Mutations in a nanobody modelled against a Pseudoteredinibacter DUF5666 protein

The target is a DUF5666 domain-containing protein from Pseudoteredinibacter. The site considered here spans several strands, together with neighbouring loops and a short stretch of helix.

Target sequence: MNTLRSTFATAVLACAMILPATNASASSVAQKSISELASTSDMIFEGQVVGIRSETIGKKVFTYVTFEVADVVRGKYAQNTVELRYLGGTANGVTMRVGDMKLPSFGERGVYFVEKMAGNTVHPLRGWGQGHFIVKPGSAGDSMYNSLGQAITSISTGKTADTSSPLKINNHTAAGVSMDAGAKQVMDLNSFKDAIRGLK

Starting nanobody sequence: EVQLVESGGGLVQPGGSLRLSCAASGRTSGIRRTGWFRQAPGQEREFVALIHVIIGFTDYSDSAKGRFTISRDNAKNTVYLQMNSLKPEDTGVYFCAAKPLGRSTPAYWGQGTQVTVSS

Predicted structure:
């Protein structure tokens, strides 16, 4: 007398919509020297973000950032605006994330090291965050910051990239770019541009 | 050959308000960014606020956020700084500056207008 084991554990597996995860390869964001960034960029320009739009193309989402060009530090570019394409964003109800990609914000002023002017790249800037510098007004005029908002104090030419690490996706610092966490001597924009123009 | 003339400065009590004006004349069609800087005696000139006159983007110093508003009247080629909730530390000479489009072009500066916040 007695005993049915009642053992139905019914796990209803909710069918999660598993969107394809698109992970950026670690090999795409190695540390570079500032001299390498400068020599391998098609264009280096000072600009301001004046437009951002995203769209789907096939199964991918792209974000187009339009800059007003204030100065061309390196390269030849005659137009007053440039549009750069980043992989990722949100369009048509689809969100696509690319790890450790930081897009310039609307209204941001910066100096941008463009790897190639032609499309089909994941990130248009050479070295991703390493080639992305922010310009802010300050007490002594326009001042330079890295993509994380750390103040830049100097540019040095003899430094070599640290290649001992397999990937530094969050490495927003090229070899030869010095920062100070409480910056009292922030490098001004014109001095920064002159230092970049002087690189080989 | 852009001339900038500031006006609207004066003496005001703490908590009061002032509206500064910066009228631009001359070859103004190339100007993209216009802003305000201030300088207290013995201090370096510091950024206060800026407007991009084409797209309307504004930026403020930390000390100005929430209290100051920059705006533009395109018909008059004039940029305004509405300053509310003024504090004694806002005292100084306020300079208008205008930056034209173009590489390495210098900004144009006005002569300044005095703002004094005192009891």
């Amino acid at each position: 007398m007695n005993t049915l084991r009642s053992t139905f554990a019914t796990a209803v597996l909710a069918c999660a919509m598993i969107l394809p995860a698109t992970n950026a390869s670690a090999s795409s964001v190695a540390q570079k020297s500032i001299s390498e960034l400068a020599s391998t960029s098609d264009m280096i320009f000072e600009g301001q973000v004046v437009g951002i739009r995203s769209e789907t193309i096939g199964k991918k989402v792209f974000t187009y950032v339009t800059f007003e060009v204030a100065d061309v530090v390196r390269g030849k570019y005659a137009q007053n605006t440039v549009e750069l394409r980043y992989l990722g964003g949100t369009a048509n109800g689809v969100t696509m994330r690319v790890g450790d990609m930081k897009l310039p914000s609307f209204g941001e002023r910066g100096v941008y090291f463009v790897e190639k002017m032609a499309g089909n790249t994941v990130h248009p800037l050479r070295g991703w965050g390493q080639g992305h510098f922010i310009v802010k007004p300050g007490s002594a005029g326009d001042s330079m910051y890295n993509s994380l908002g750390q103040a830049i104090t100097s540019i040095s030419t003899g430094k070599t990239a640290d290649t001992s690490s397999p990937l530094k996706i969050n490495n927003h610092t090229a070899a030869g770019v010095s920062m100070d966490a409480g910056a009292k001597q922030v490098m001004d924009l014109n001095s920064f541009k002159d230092a970049i123009r002087g690189l080989k | 050959e852009v001339q900038l003339v500031e006006s609207g400065g004066g003496l005001v009590q703490p908590g009061g308000s002032l509206r500064l004006s910066c009228a631009a004349s001359g070859r103004t069609s190339g100007i993209r960014r216009t802003g305000w800087f201030r300088q207290a005696p013995g201090q370096e000139r510091e950024f206060v606020a800026l407007i991009h006159v084409i797209i309307g983007f504004t930026d403020y110093s930390d000390s100005a956020k929430g209290r100051f508003t920059i705006s533009r009247d395109n018909a008059k080629n004039t940029v305004y700084l509405q300053m509310n909730s003024l504090k004694p530390e806002d005292t100084g000479v306020y300079f208008c500056a205008a930056k034209p489009l173009g590489r390495s072009t210098p900004a144009y500066w006005g002569q300044g207008t005095q703002v004094t916040v005192s009891s």

Residues are numbered sequentially along each chain, not by an antibody scheme. The target site includes strand residues Q48, V50, E68, A70, G107, R109, P137 and D142, loop residues F106 and G138 to G141, and helical residues L189 and N190. All structures and binding outcomes here are computed predictions, not measurements. Each mutant is built from and compared with the reference, meaning the best design so far. The first reference is the starting nanobody, which has no reliable placement on the target.

1. L101F and S104L enlarge two side chains in the binder's CDR3, neither of which has assignable contacts at the start. The pair is predicted to diminish binding and is dropped. The mutant also lacks a defined position on the target, so contacts cannot explain the result.

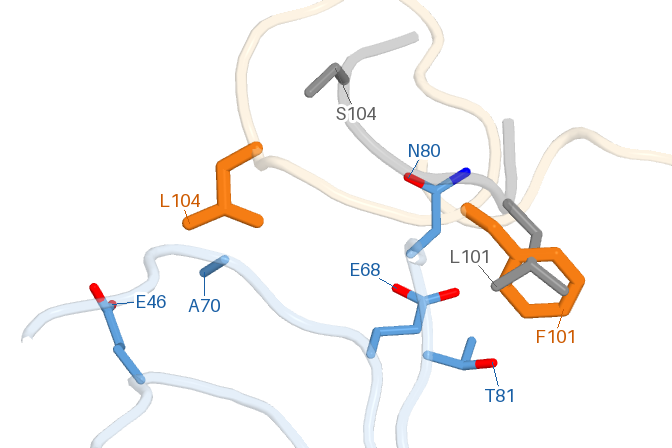
L101F and S104L, with the old binder laid onto the new pose, showing old side chains in gray, new ones in orange and target residues, including E68, A70 and N80, in blue. Here and below, any dashes link polar atoms that lie close in one sampled model; some don't hold up in repeat predictions, and the text doesn't count them.

2. R32E reverses a charge in CDR1, while R103K exchanges one basic residue for another in CDR3. Neither arginine has a known partner at this stage. The predicted effect is negative, and the reference stays. Placement remains uncertain, and the effects of the two mutations cannot be separated.

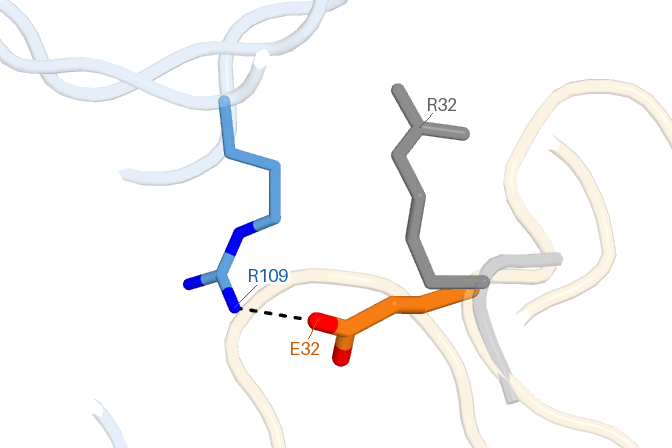
R32E near target R109, with the old binder laid onto the new pose.

3. F57Y adds a hydroxyl to a CDR2 ring, and K99Y replaces a CDR3 charge with an aromatic group; neither original residue has defined contacts. The modelled interface improves, and this mutant becomes the reference. The nanobody now adopts a definite pose, with its Y57 resting against target F106 and G107. Binder Y99 makes no consistent target contact, although it might shape CDR3. Neither mutation can be credited alone.

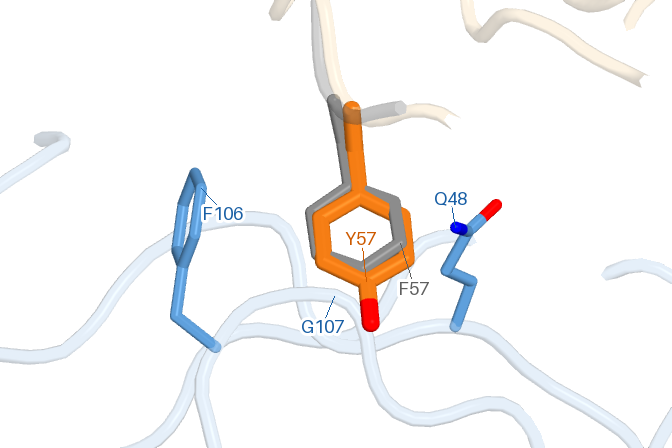
F57Y with target Q48, F106 and G107.

4. I55V shortens a CDR2 side chain that lies against target V50 and F106, and L101F enlarges one that meets target E68 and N80. Together they are predicted to be deleterious and are not kept. The pose becomes uncertain. Reduced hydrophobic contact at binder position 55, crowding at position 101, or both could be responsible.

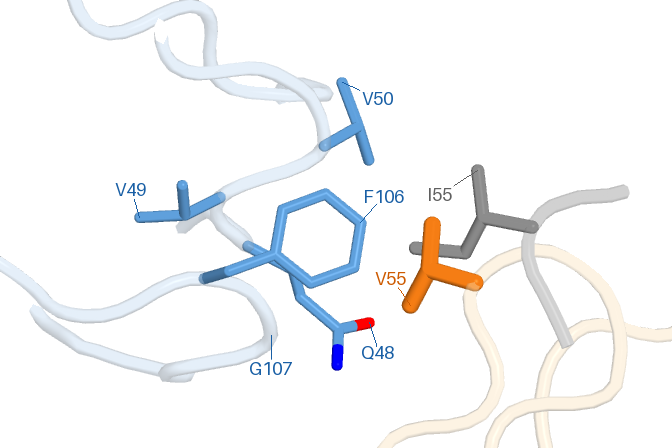
I55V with target Q48, V49, V50, F106 and G107.

5. R32N replaces the CDR1 arginine, which lies along target E68 and forms a salt bridge with it. This mutation is predicted to be highly damaging, and no dependable pose remains. Asparagine is short and neutral, so the likely cause is loss of both the reach and the charge needed to pair with the glutamate.

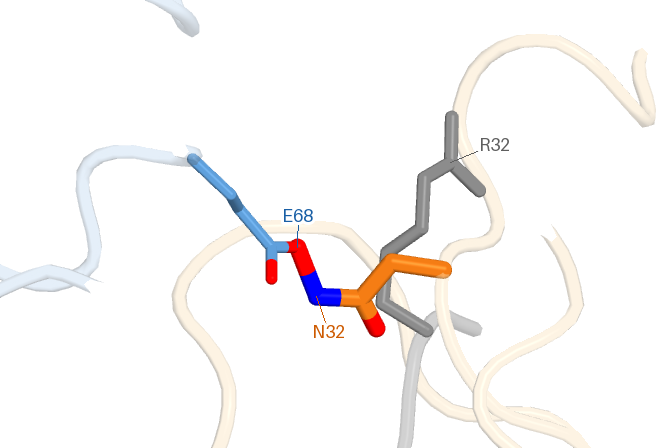
R32N with target E68.

6. R33Y removes a CDR1 positive charge that sits near the like charge of target R109, and D59Y places a ring where the CDR2 aspartate contacts target P137. The modelled interface deteriorates sharply, leaving the nanobody without a clear position. Any relief of repulsion may be outweighed by the bulk of the tyrosines, though neither is tested alone.

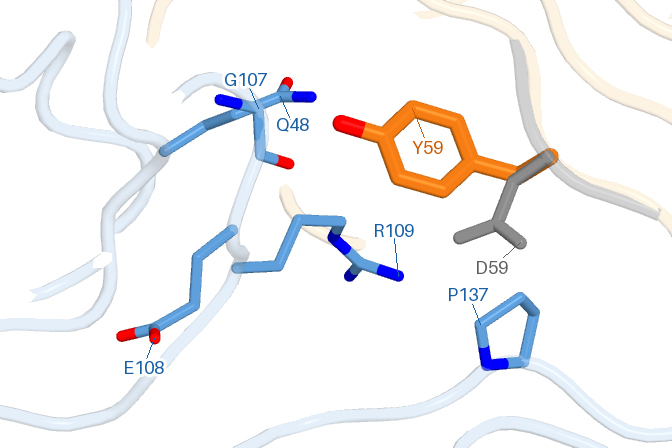
D59Y near target Q48, R109 and P137, with the mutant laid onto the earlier design's pose.

7. L101F is made by itself, at the CDR3 leucine that touches target E68 and N80. It is predicted to diminish binding greatly, and the pose is no longer well defined. The rigid ring probably fits poorly in the space that leucine occupies. It may therefore also have contributed to the losses in mutants 1 and 4.

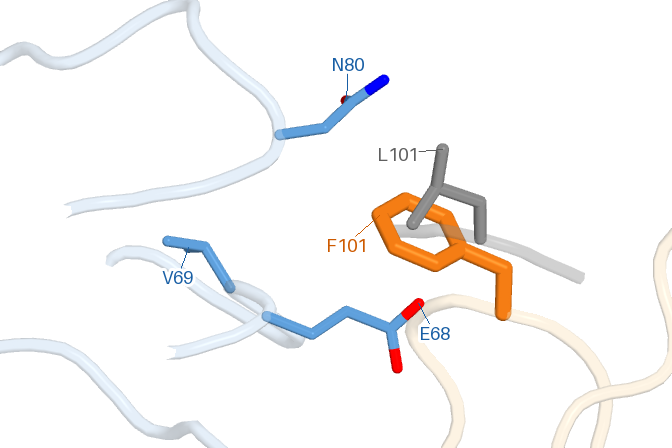
L101F with target E68, V69 and N80.

8. D59S exchanges the aspartate against target P137 for a smaller, neutral residue. The change is predicted to be beneficial and joins F57Y and K99Y in the reference. Serine only grazes the proline, so added contact does not explain the gain. One possibility is that it avoids the cost of partly burying a carboxylate beside a nonpolar ring.

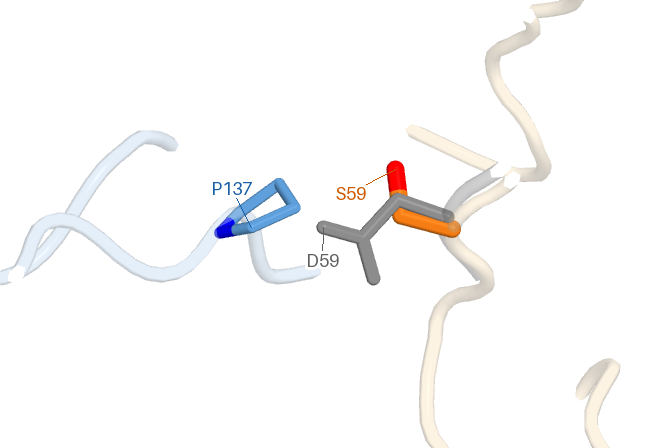
D59S with target P137.

9. R33G removes the binder side chain near target R109, while Y57M substitutes a flexible chain for the ring on target F106 and G107. The predicted effect is strongly negative. With no reliable pose to inspect, a looser CDR1 and the loss of flat aromatic packing are both plausible causes.

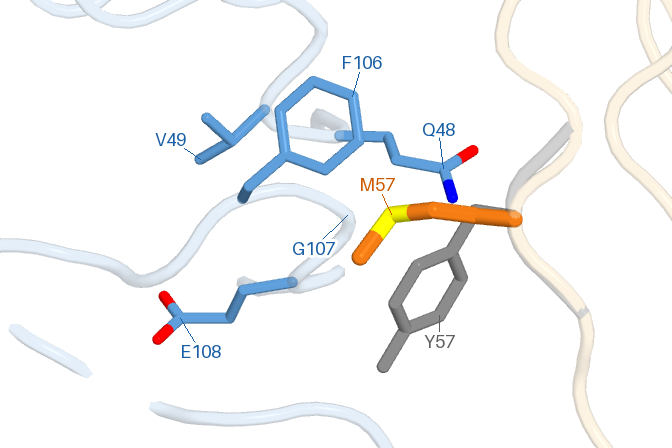
Y57M near target Q48, F106 and G107, with the mutant laid onto the earlier design's pose.

10. Y57W enlarges the binder ring that contacts target F106 and G107. The modelled interface deteriorates severely, and the nanobody cannot be placed with confidence. Aromatic character alone appears insufficient here, perhaps because the fused rings of tryptophan are too broad for this surface.

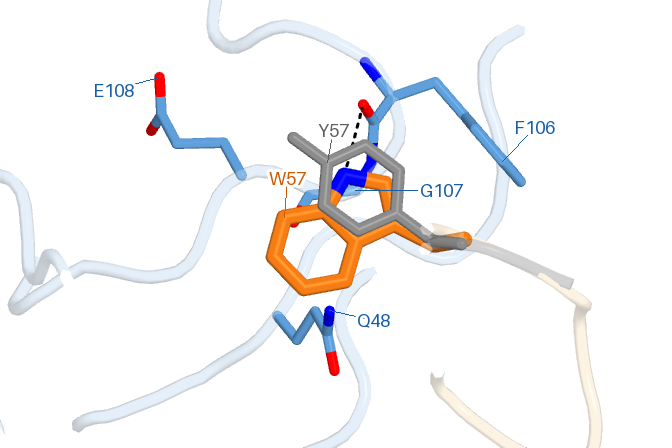
Y57W with target Q48, F106, G107 and E108.

11. I55S puts a small polar residue in place of the isoleucine that meets target V50 and F106. It is predicted to be strongly deleterious, with no settled pose. Serine probably cannot cover this nonpolar patch, which suggests that the isoleucine acts as a hydrophobic anchor for CDR2.

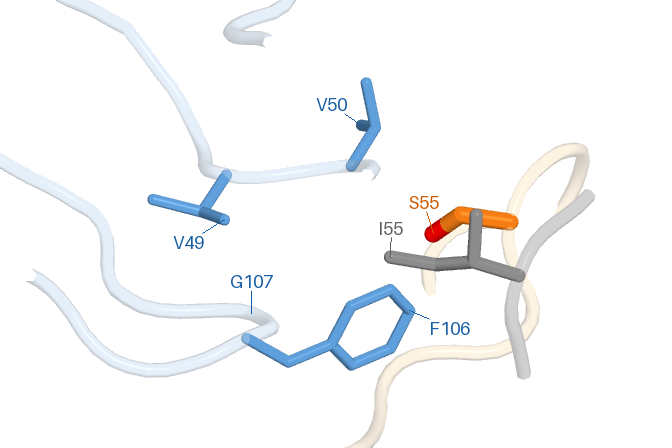
I55S with target V49, V50, F106 and G107.

12. Y57F removes the hydroxyl from the ring on target F106 and G107, restoring the starting residue. The mutation is predicted to be neutral, and the reference keeps tyrosine. Phenylalanine still lies on target G107, although the F106 contact is lost. The hydroxyl thus seems dispensable in this background, which hints that K99Y contributed to the gain in mutant 3.

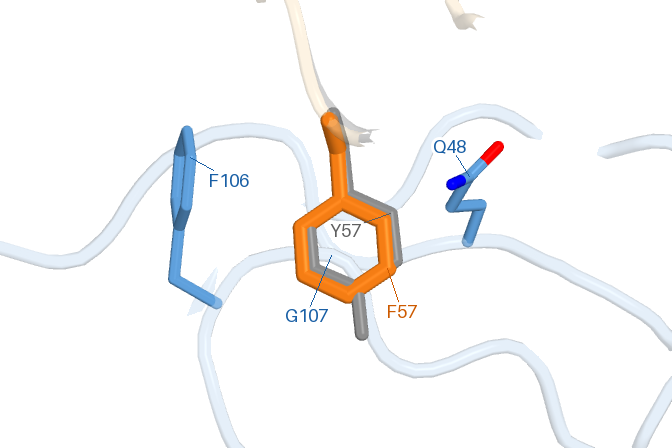
Y57F with target Q48, F106 and G107.

13. Y57G removes the entire side chain from its position against target F106 and G107. This is predicted to diminish binding sharply, and the placement becomes unreliable. Set beside the tolerated phenylalanine, the result points to the six-membered ring as the useful feature, although glycine may also loosen the backbone.

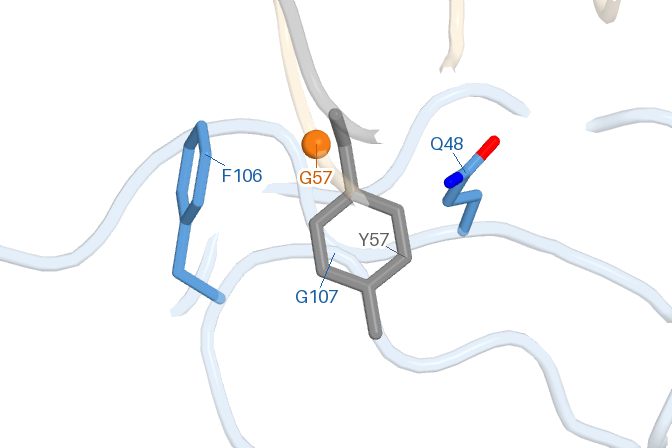
Y57G with target Q48, F106 and G107.

14. H52N replaces a CDR2 histidine that hydrogen bonds to target E68 with a smaller amide. It is predicted to boost binding and is carried into the reference. Binder N52 hydrogen bonds to target Q48 instead, and contacts shift elsewhere. Binder R33 now lies against target R109 and forms a salt bridge with target D142, while framework F37 reaches target S139. Binder E46 loses its contact with S139, binder F47 loses its backbone-to-backbone hydrogen bond to the same residue, and binder L101 leaves target N80. The smaller side chain may let the nanobody settle into a better overall fit.

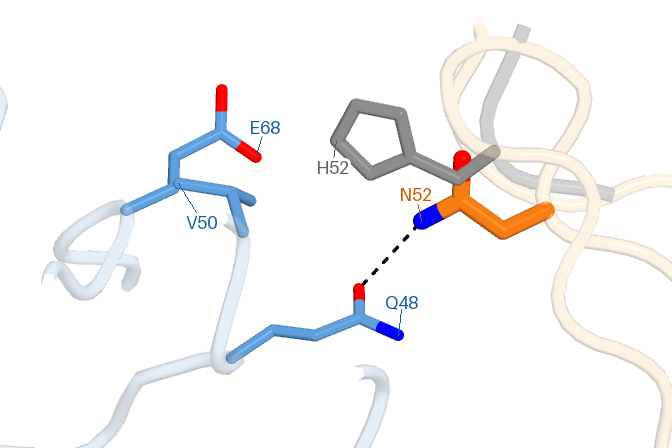
H52N with target Q48, V50 and E68.

15. Y57P substitutes proline for the tyrosine resting on target F106 and G107. The predicted effect is large and negative. Proline does contact target Q48, V50 and F106, and binder R45 gains a backbone hydrogen bond to target S139. However, binder I55 loses target Q48 and F106, and binder R33 no longer rests on target R109. Proline probably distorts CDR2 and displaces the isoleucine, while failing to cover target G107 as the aromatic ring does.

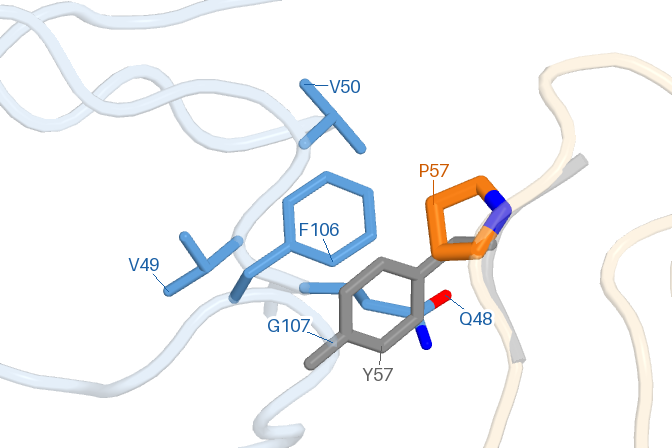
Y57P near target Q48, V50, F106 and G107, with the old binder laid onto the new pose.

16. L101R introduces a positive charge at the CDR3 leucine, which now contacts target E68 and A70. The mutation is predicted to be damaging and is not kept. Arginine nevertheless forms a salt bridge with target E68 and a hydrogen bond to the backbone of target V69. These bonds may not repay the lost leucine packing and the cost of desolvating a charge. As with phenylalanine, a larger residue seems to fit less well.

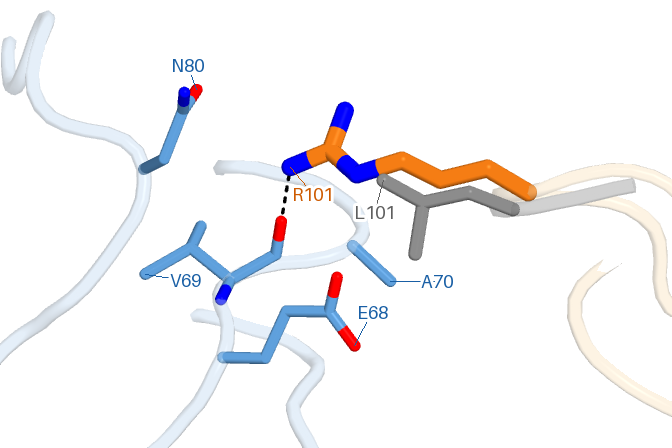
L101R with target E68, V69, A70 and N80.

The best design overall is mutant 14, which carries H52N, F57Y, D59S and K99Y. It is predicted to bind far better than the starting nanobody, and its interface is modelled with confidence.

Final sequence: EVQLVESGGGLVQPGGSLRLSCAASGRTSGIRRTGWFRQAPGQEREFVALINVIIGYTSYSDSAKGRFTISRDNAKNTVYLQMNSLKPEDTGVYFCAAYPLGRSTPAYWGQGTQVTVSS

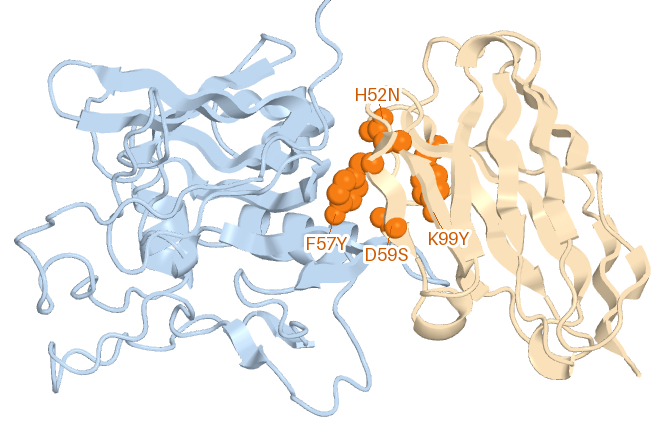
The final complex, with the target in pale blue, the binder in pale orange and side chains that differ from the start as orange spheres.

Against this target, the predictions favor a CDR2 that covers the patch formed by target V50, F106 and G107, using isoleucine at binder position 55 and tyrosine or phenylalanine at 57. They prefer small, neutral polar residues nearby: asparagine at 52, bonding to target Q48, and serine at 59, beside target P137. Target E68 is best met by a salt bridge from binder R32 and by aliphatic packing from binder L101. Binder Y99 may help indirectly, but it is never tested alone.

Other modelled contacts extend the interface, although no single mutation isolates their value. Binder R33 pairs with target D142, and binder F37, F47 and L50 cover target P137 to S139. Binder S104 hydrogen bonds to target N190 and the backbone of D142, and touches target L189.

The predictions disfavor asparagine at binder position 32, serine at 55, tryptophan, glycine or proline at 57, and phenylalanine or arginine at 101. They also give no support to removing binder R33 merely because a like charge is close, since both double mutants lacking it fare much worse. At the packing positions tested, they favor preserving side-chain shape over adding bulk or a new charge pair.